The target was a glutaredoxin domain-containing protein from Saccharomycetaceae.

Target sequence: MVSQETINHVKDLINEKDVFVASKSYCPYSKAALNTLFTELNVPTSKALVLQVNQLPEGSDIQDALLELTGQRTVPNIYIKGKHIGGNDDLQILKQSGKLEKLLEGILE

Starting antibody Fv, with heavy (HC) and light (LC) chains each numbered sequentially: VH: EVQLQQSGPELVKPGASVKMSCKASGYTFIKYYMHWVKQKPGQGLEWIGFISPKFNLIKYNEKFKGKATLTSDKSSSTAYMELSSLTSKDSAVYYCARGEWDSDAMDYWGQGTTLTVSS VL: DVLMTQTPLSLPVSLGDQASISCRSSQSVLLNRYENYLEWYLQKPGQSPKLLIYKASERASGVPDRFSGSGSGTDFTLKISRVEAEDLGVYYCFQSLHVPFTFGGGTKLEIK

Here is the predicted structure of the unmutated complex.
């Protein structure tokens, strides 16, 4: 059971920067999402918080909190401007439809 | 108030090209996508594509690639669609429509441009 | 391409009746478990289409509250609680998630 304190902390993390990604360093879907955001679209790293939850002692608790908040425990778990985007598949759909650039307005450049 | 004013009706011969316009007013032109939609007489609606003036992003329905070319002019707040190699199958009303601020819902539409290709 | 299937093709009504129009998509238009990229438009004779509903259930500005949208994923419904004469015309659903964006075939709301 994830505590309300942990849930509130994760809400703060989600809203700390314009982009939030819960990731695992070995996950190919996490790598693809990060590549799309930071290499293909050039989101500045200063405007993003990327948590490699496999490298954090509290990583599993963070994923449990995200599950409670969103219904998604899996990585990547992505927020843009406080809006839950979902995983890599959701991110790629937004990119293919031209919606992702609109969501990142004001973040890019 | 938001308005999309489209260019007047066109009567053209097969094989020609036509370029129609959609002049926007009452909002910040570059903040929205401009969609184009085809409607043959007595038939339903078909999405052609959109252009984002801000991002120079263009998406086409694959069916219209090579037929339609979307452009815009930020200084005149005008979107354009050119249709090439016209045939009688291109006879239709063509609408421009603004994509809503946070979605691609088309919240304001032009009056339509009627294209007639006489064979 | 996402196929949008509307039923019925024609919906005869008396003024004041409730009307219900169905739209089914061949692929889900739900993103991130919450947002359905599905719109409803009304086209009156000789006029341009007009946006009624976006995100499956949100009324566009100036649309009367007798119009309501519901559904999620692949199955959607537009309801008109009390049909008025200005509601007559052809209703189209539209998915705006997967390129190419696609319209349903239309439902003509007409007087019995």
């Amino acid at each position: 059971m994830v505590s309300q304190e942990t849930i509130n902390h994760v809400k703060d993390l989600i809203n700390e920067k314009d982009v939030f990604v819960a990731s695992k360093s070995y996950c190919p879907y996490s790598k693809a999402a990060l590549n799309t955001l930071f290499t293909e679209l050039n989101v500045p790293t200063s405007k993003a918080l990327v948590l490699q939850v496999n490298q954090l002692p509290e990583g599993s608790d963070i994923q449990d909190a995200l599950l409670e908040l969103t219904g998604q425990r899996t990585v990547p778990n992505i927020y843009i401007k406080g809006k839950h985007i979902g995983g890599n598949d959701d991110l790629q759909i937004l990119k293919q439809s031209g919606k992702l650039e609109k969501l990142l307005e004001g973040i890019l450049e | 108030e938001v308005q999309l004013q489209q260019s007047g009706p066109e009567l053209v011969k097969p094989g020609a090209s036509v370029k129609m316009s959609c002049k926007a007013s009452g909002y910040t032109f570059i903040k929205y996508y401009m969609h184009w939609v085809k409607q043959k007489p007595g038939q339903g609606l078909e999405w052609i594509g959109f252009i984002s003036p801000k991002f120079n992003l263009i998406k086409y329905n694959e069916k219209f690639k090579g037929k339609a070319t979307l452009t815009s002019d930020k200084s005149s707040s005008t979107a354009y669609m050119e249709l090439s190699s016209l045939t009688s199958k291109d006879s239709a009303v063509y609408y421009c429509a603004r994509g809503e601020w946070d979605s691609d819902a088309m919240d304001y539409w032009g009056q339509g441009t009627t294209l007639t290709v006489s064979s | 391409d996402v196929l949008m299937t509307q039923t019925p093709l024609s919906l005869p009504v008396s003024l004041g009746d409730q009307a219900s129009i169905s739209c089914r998509s061949s692929q889900s238009v739900l993103l991130n478990r919450y947002e359905n990229y599905l719109e409803w438009y009304l086209q009156k004779p000789g006029q341009s289409p007009k946006l009624l509903i976006y995100k499956a259930s949100e009324r566009a500005s100036g649309v009367p509250d007798r119009f309501s949208g519901s559904g999620s994923g692949t199955d959607f419904t537009l309801k008109i609680s009390r049909v008025e004469a200005e509601d007559l015309g052809v209703y189209y659903c539209f998915q705006s998630l997967h390129v190419p964006f696609t319209f349903g075939g239309g439902t003509k709301l007409e007087i019995k």

All structures and binding outcomes here were predicted from modeled complexes, not measured.

## Design 1: CDR-H2

The predicted outcome of HC F50→Y + HC K59→R was a loss of binding. The tyrosine still lay against target S97 and added hydrogen bonds to the S97 and G98 backbone. The arginine kept lysine's bond to the target Q96 backbone and also reached K95. These added bonds did not explain the decline.

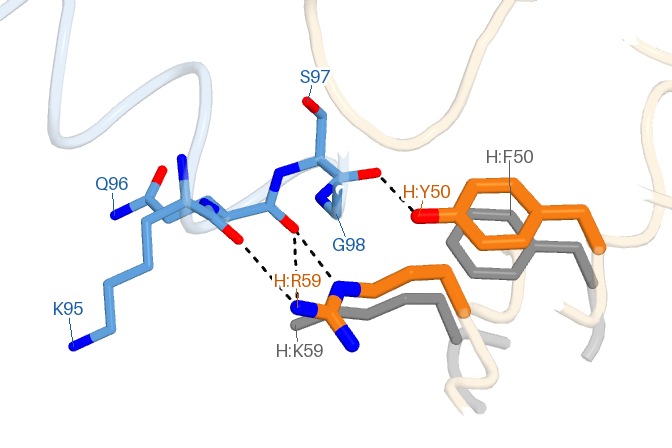
HC F50→Y + HC K59→R beside target K95 to G98, with old side chains gray, new ones orange and target residues blue. Each close-up shows one of several predicted models, with close polar atoms joined by dashes; the discussion ignores those that don't recur across predictions.

## Design 2: CDR-H2 and H3

HC F55→H + HC D104→W seemed to hurt modeled binding. Histidine touched target E105, where phenylalanine had touched E101. Tryptophan replaced a salt bridge to target K99 with simple packing. Losing that charge pairing may have cost something, though neither substitution was tested alone.

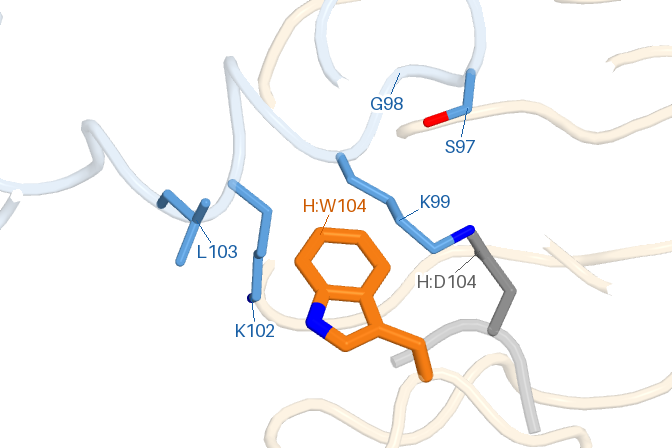
HC D104→W with target K99, K102 and L103.

## Design 3: CDR-H1 and H2

The HC Y33→W + HC L57→I variant was expected to bind more weakly than the parent sequence. Tryptophan spread across target G98, K99 and K102 but lacked tyrosine's hydrogen bond to the G98 backbone. Isoleucine retained target E101 and let go of G98, so the fit around this glycine may have suffered.

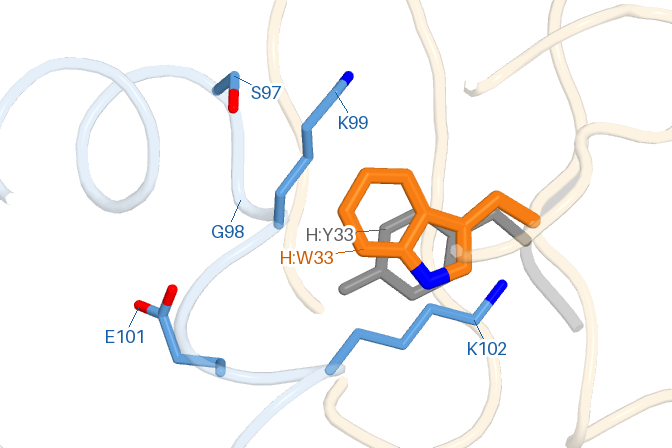
HC Y33→W with target G98, K99 and K102.

## Design 4: CDR-H2 and L1

What HC K59→G + LC Y37→R did to predicted binding was reduce it sharply. The lysine had bonded to the target Q96 backbone, and the tyrosine had rested on target K99. The variant could not be placed reliably, so repulsion between the new arginine and K99 was only a plausible guess.

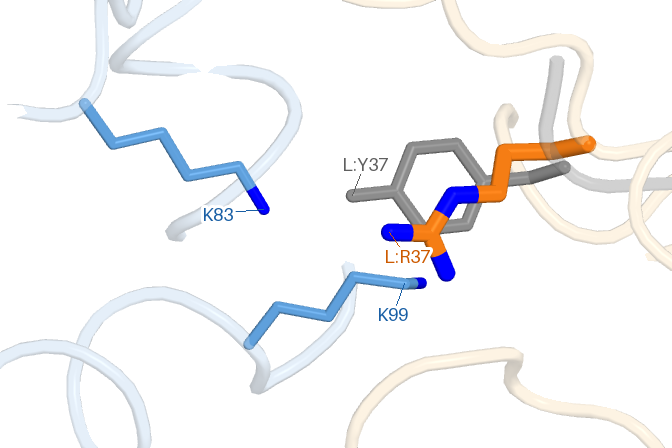
LC Y37→R with target K83 and K99.

## Design 5: CDR-H1 and L3

For HC Y33→Q + LC L97→E, computed binding strength shrank greatly. The tyrosine had contacted target G98 and K102, while the leucine had covered target I93. A carboxylate would probably suit that hydrophobic spot poorly, but the modeled complex was too uncertain to reveal new contacts.

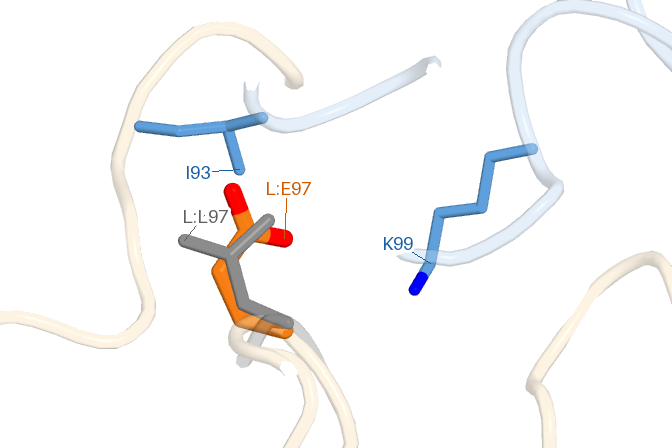
LC L97→E with target I93 and K99.

## Design 6: CDR-H2

HC F50→Y + HC L57→V made the antibody a worse predicted binder. Tyrosine exchanged packing on target S97 for a hydrogen bond to its backbone, and the shorter valine reached target E101 but no longer G98. Both exchanges may have loosened the fit against this stretch.

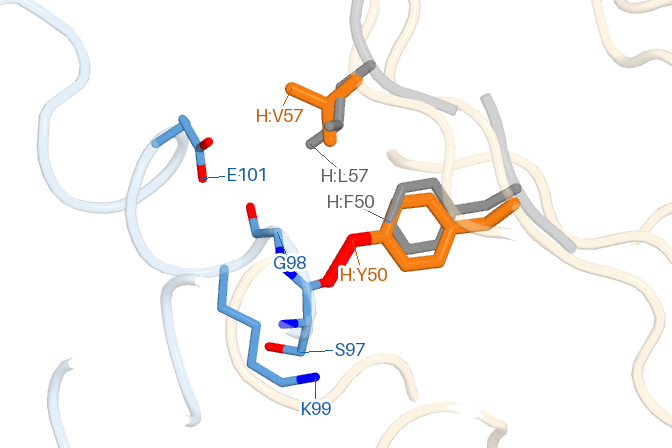
HC F50→Y + HC L57→V with target S97, G98 and E101.

## Design 7: CDR-H3 and L1

The outcome of HC W101→F + LC Y37→F was a predicted gain in binding. The tryptophan had only grazed target K102. Its smaller replacement settled against target E105 and bonded to K102 through its own backbone, suggesting a better-seated loop. LC F37 kept the contact with target K99 without a hydroxyl.

The gain came even though HC D104 lost its salt bridge to K99 and LC N32 lost hydrogen bonds to target H84 and D90. Both substitutions entered the parent sequence.

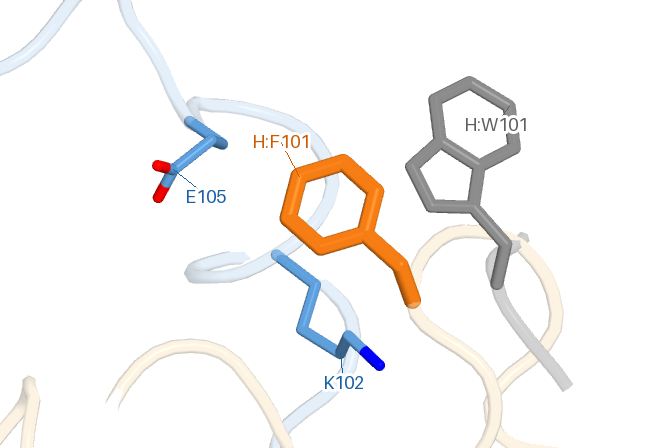
HC W101→F with target K102 and E105.

## Design 8: CDR-H3 and L1

HC D102→I + LC R33→N seemed to do essentially nothing to predicted binding. Where aspartate had brushed target K102, isoleucine packed against K102 and L103, and its backbone bonded to target K99. The HC D104 salt bridge returned, but asparagine gave up arginine's hold on target T70. Gains and losses may have canceled, and the parent sequence stayed unchanged.

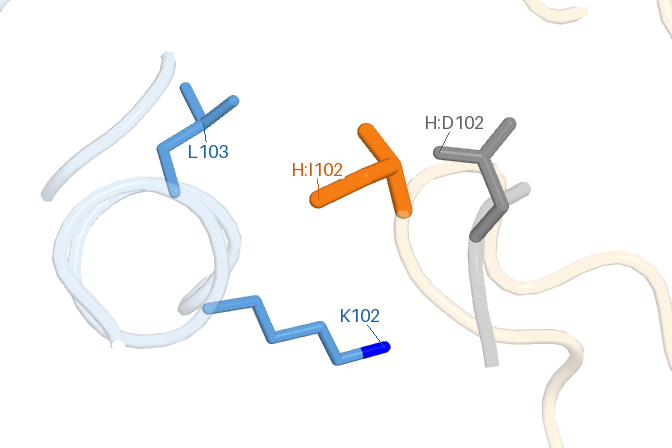
HC D102→I with target K102 and L103, the old binder overlaid on the new pose.

## Design 9: CDR-L1 and L3

The LC R33→A + LC F101→W variant was expected to bind far more weakly than the parent sequence. Alanine lost the contacts with target T70, while tryptophan extended phenylalanine's contact with target S97 to K99. LC L31 also came away from target I93. Since design 8 had lost the same T70 contacts without a net penalty, the bulkier ring was a reasonable but unproven suspect.

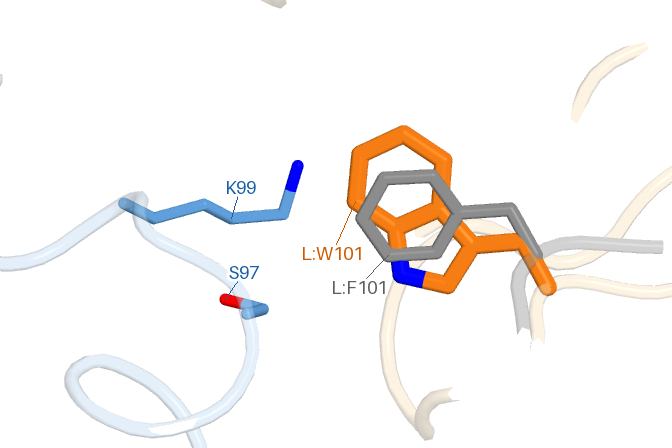
LC F101→W with target S97 and K99.

## Design 10: CDR-H3 and L1

What HC D102→I + LC Y34→E did to modeled binding was improve it. Isoleucine replaced aspartate's glancing contact with target K102 by hydrophobic packing on L103. Nearby, target K99 gained a backbone hydrogen bond from HC S103 and a salt bridge from HC D104.

The glutamate only skimmed target H84, whereas tyrosine had leaned on K83, though a negative charge may have suited that lysine's surroundings. Both substitutions were carried forward.

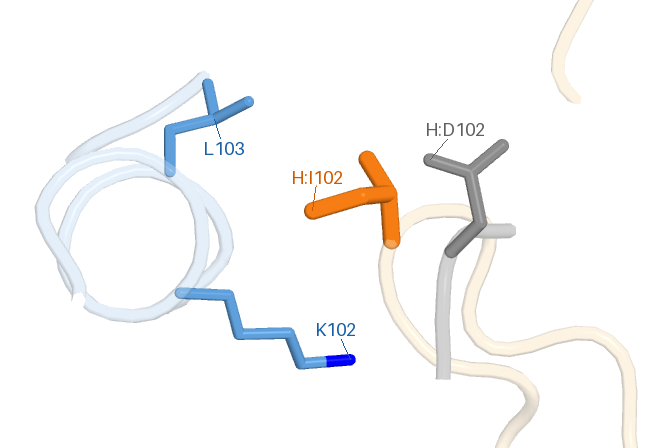
HC D102→I with target K102 and L103, the old binder superimposed on the new pose.

## Design 11: CDR-L1 and L3

For LC N32→S + LC S96→N, predicted binding strength fell. In the parent sequence, LC N32 had hydrogen-bonded to target H84, I85 and D90, but the shorter serine held only the I85 backbone. LC N96 preserved the backbone bond to target K99, although HC S103 and HC D104 lost their links to that lysine. Thinning either polar network could have caused the drop.

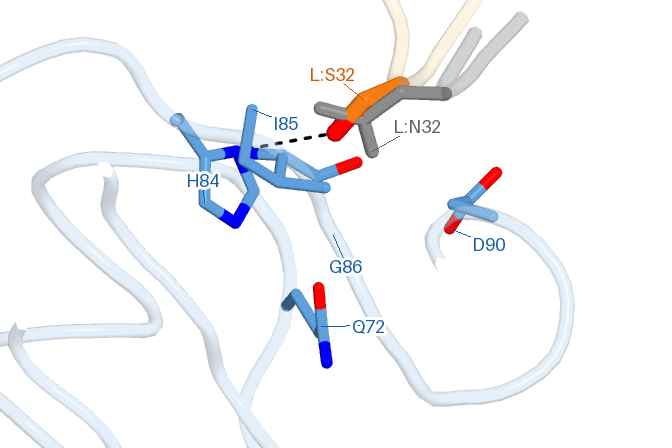
LC N32→S with target H84, I85 and D90.

## Design 12: CDR-H2 and H3

HC K59→Y + HC F101→Y made the antibody bind worse in the model. HC Y59 bonded to the backbone of target K95 instead of Q96 and lay against Q96 and G98. HC Y101 engaged target K102 but left E105. Meanwhile, HC F50 lost target S97, HC S103 lost K99 and HC D104 lost a salt bridge to K102, suggesting that the tyrosines were accommodated at their neighbors' expense.

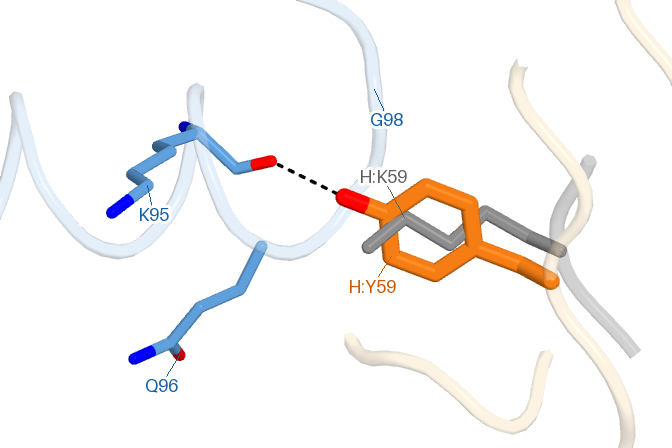
HC K59→Y with target K95, Q96 and G98.

## Design 13: CDR-H2 and L3

The computed outcome of HC F50→S + LC S96→T was a large loss of binding. Serine made no lasting contact where phenylalanine had pressed on target S97, while threonine kept the backbone bond to target K99. Packing elsewhere on target I93, G98 and K102 also thinned. A cavity left by the ring, or crowding from threonine's methyl group, may have unsettled the interface.

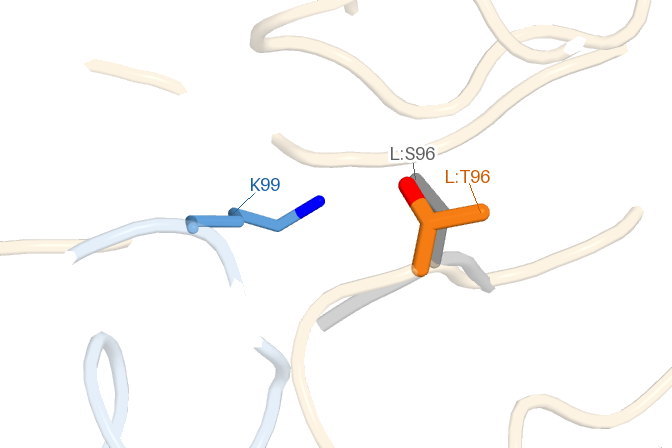
LC S96→T with target K99.

## Design 14: CDR-H2 and L1

HC L57→F + LC E35→T appeared to hurt predicted binding. Phenylalanine touched target G98 and E101 just as leucine had, but threonine could not replace glutamate's salt bridge to target K83. That lost pairing was a likely contributor, although HC F55 also slipped off target K102 and HC F101 off E105.

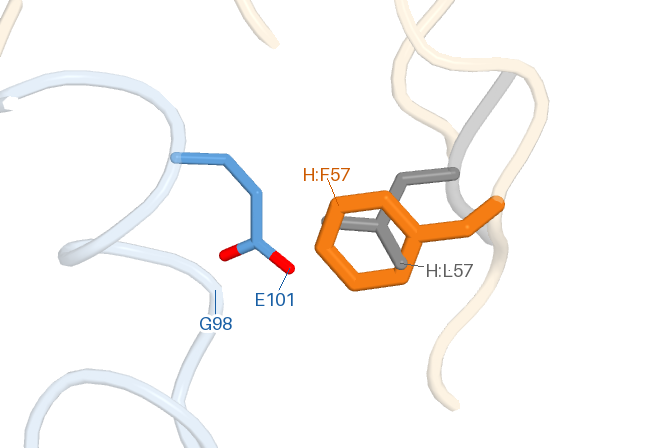
HC L57→F with target G98 and E101.

## Design 15: CDR-H1 and L1

The HC I30→T + LC E34→Y variant was expected to show weaker binding than the parent sequence. Neither residue at HC 30 made steady contact. The restored tyrosine packed on target K83 and bonded to the backbone of H84, which glutamate had hardly reached, so direct contacts did not explain the result. Together with design 10, this hinted that charge mattered at LC 34, though an indirect effect of HC 30 remained possible.

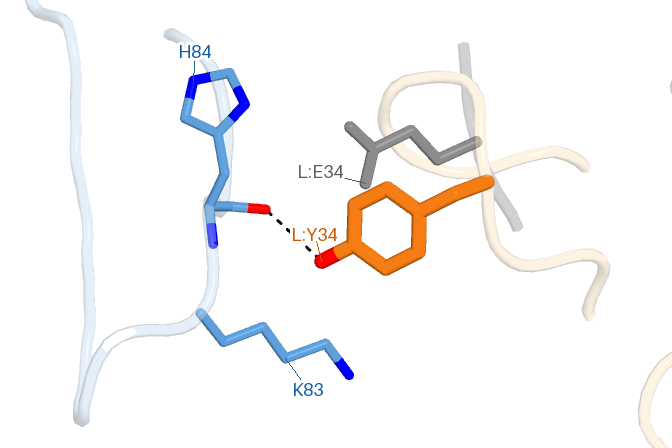
LC E34→Y with target K83 and H84.

## Design 16: CDR-H1 and H2

What HC Y33→S + HC F55→M did to predicted binding was strengthen it. Serine gave up tyrosine's contacts with target G98 and hydrogen-bonded to K102 rather than packing on it. Flexible methionine kept phenylalanine's contacts with target E101, K102 and E105.

HC F50 shifted from target S97 to K102, HC K59 picked up S97, and the LC V99 backbone bonded to target Q96. Removing bulk may have let the surfaces settle together. Both substitutions were kept.

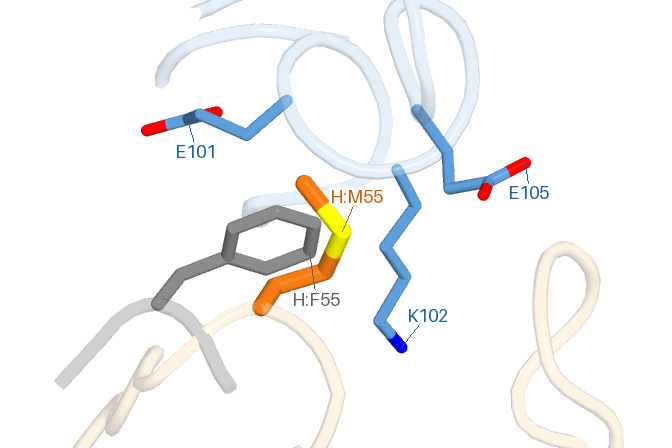
HC F55→M with target E101, K102 and E105.

## What the target wanted

Design 16 was the best overall, with far better predicted binding than the start. It carried HC Y33→S + HC F55→M + HC W101→F + HC D102→I + LC Y34→E + LC Y37→F.

Final sequence: VH: EVQLQQSGPELVKPGASVKMSCKASGYTFIKYSMHWVKQKPGQGLEWIGFISPKMNLIKYNEKFKGKATLTSDKSSSTAYMELSSLTSKDSAVYYCARGEFISDAMDYWGQGTTLTVSS VL: DVLMTQTPLSLPVSLGDQASISCRSSQSVLLNREENFLEWYLQKPGQSPKLLIYKASERASGVPDRFSGSGSGTDFTLKISRVEAEDLGVYYCFQSLHVPFTFGGGTKLEIK

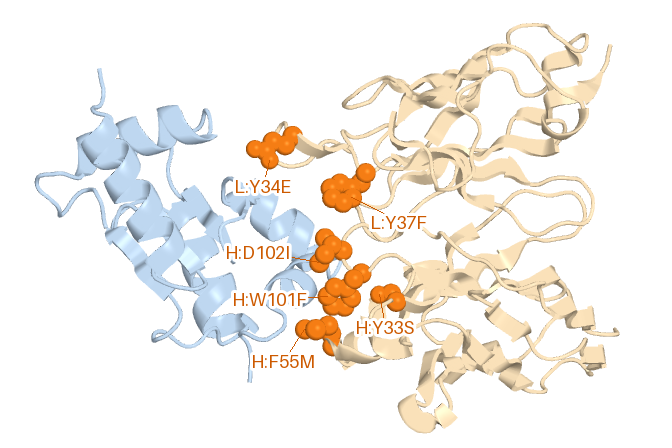
The final complex, with the target pale blue, the binder pale orange and side chains that differ from the start as orange spheres.

The predictions favored surrounding target K99 and K102 with mixed chemistry: an acid at HC 104, a small polar residue at HC 33, and backbone hydrogen bonds from CDR-H3 and LC S96. Nonpolar side chains completed the patch, with phenylalanines at HC 50, HC 101 and LC 37 against the lysines, HC I102 on target L103, and HC M55 and HC L57 along target E101. HC K59 held the backbone of target Q96.

On the light-chain side, the models favored leucines at LC 31 and LC 97 over target I93, asparagine at LC 32 for target H84, I85 and D90, and acids at LC 34 and LC 35 near target K83.

They disfavored designs that replaced HC F50 or HC L57, enlarged LC S96 or LC F101, removed the acid at HC 104 or LC 35, or put a charge at LC 37 or LC 97. Because substitutions came in pairs, these preferences were inferences, and extra contacts alone did not guarantee better predicted binding.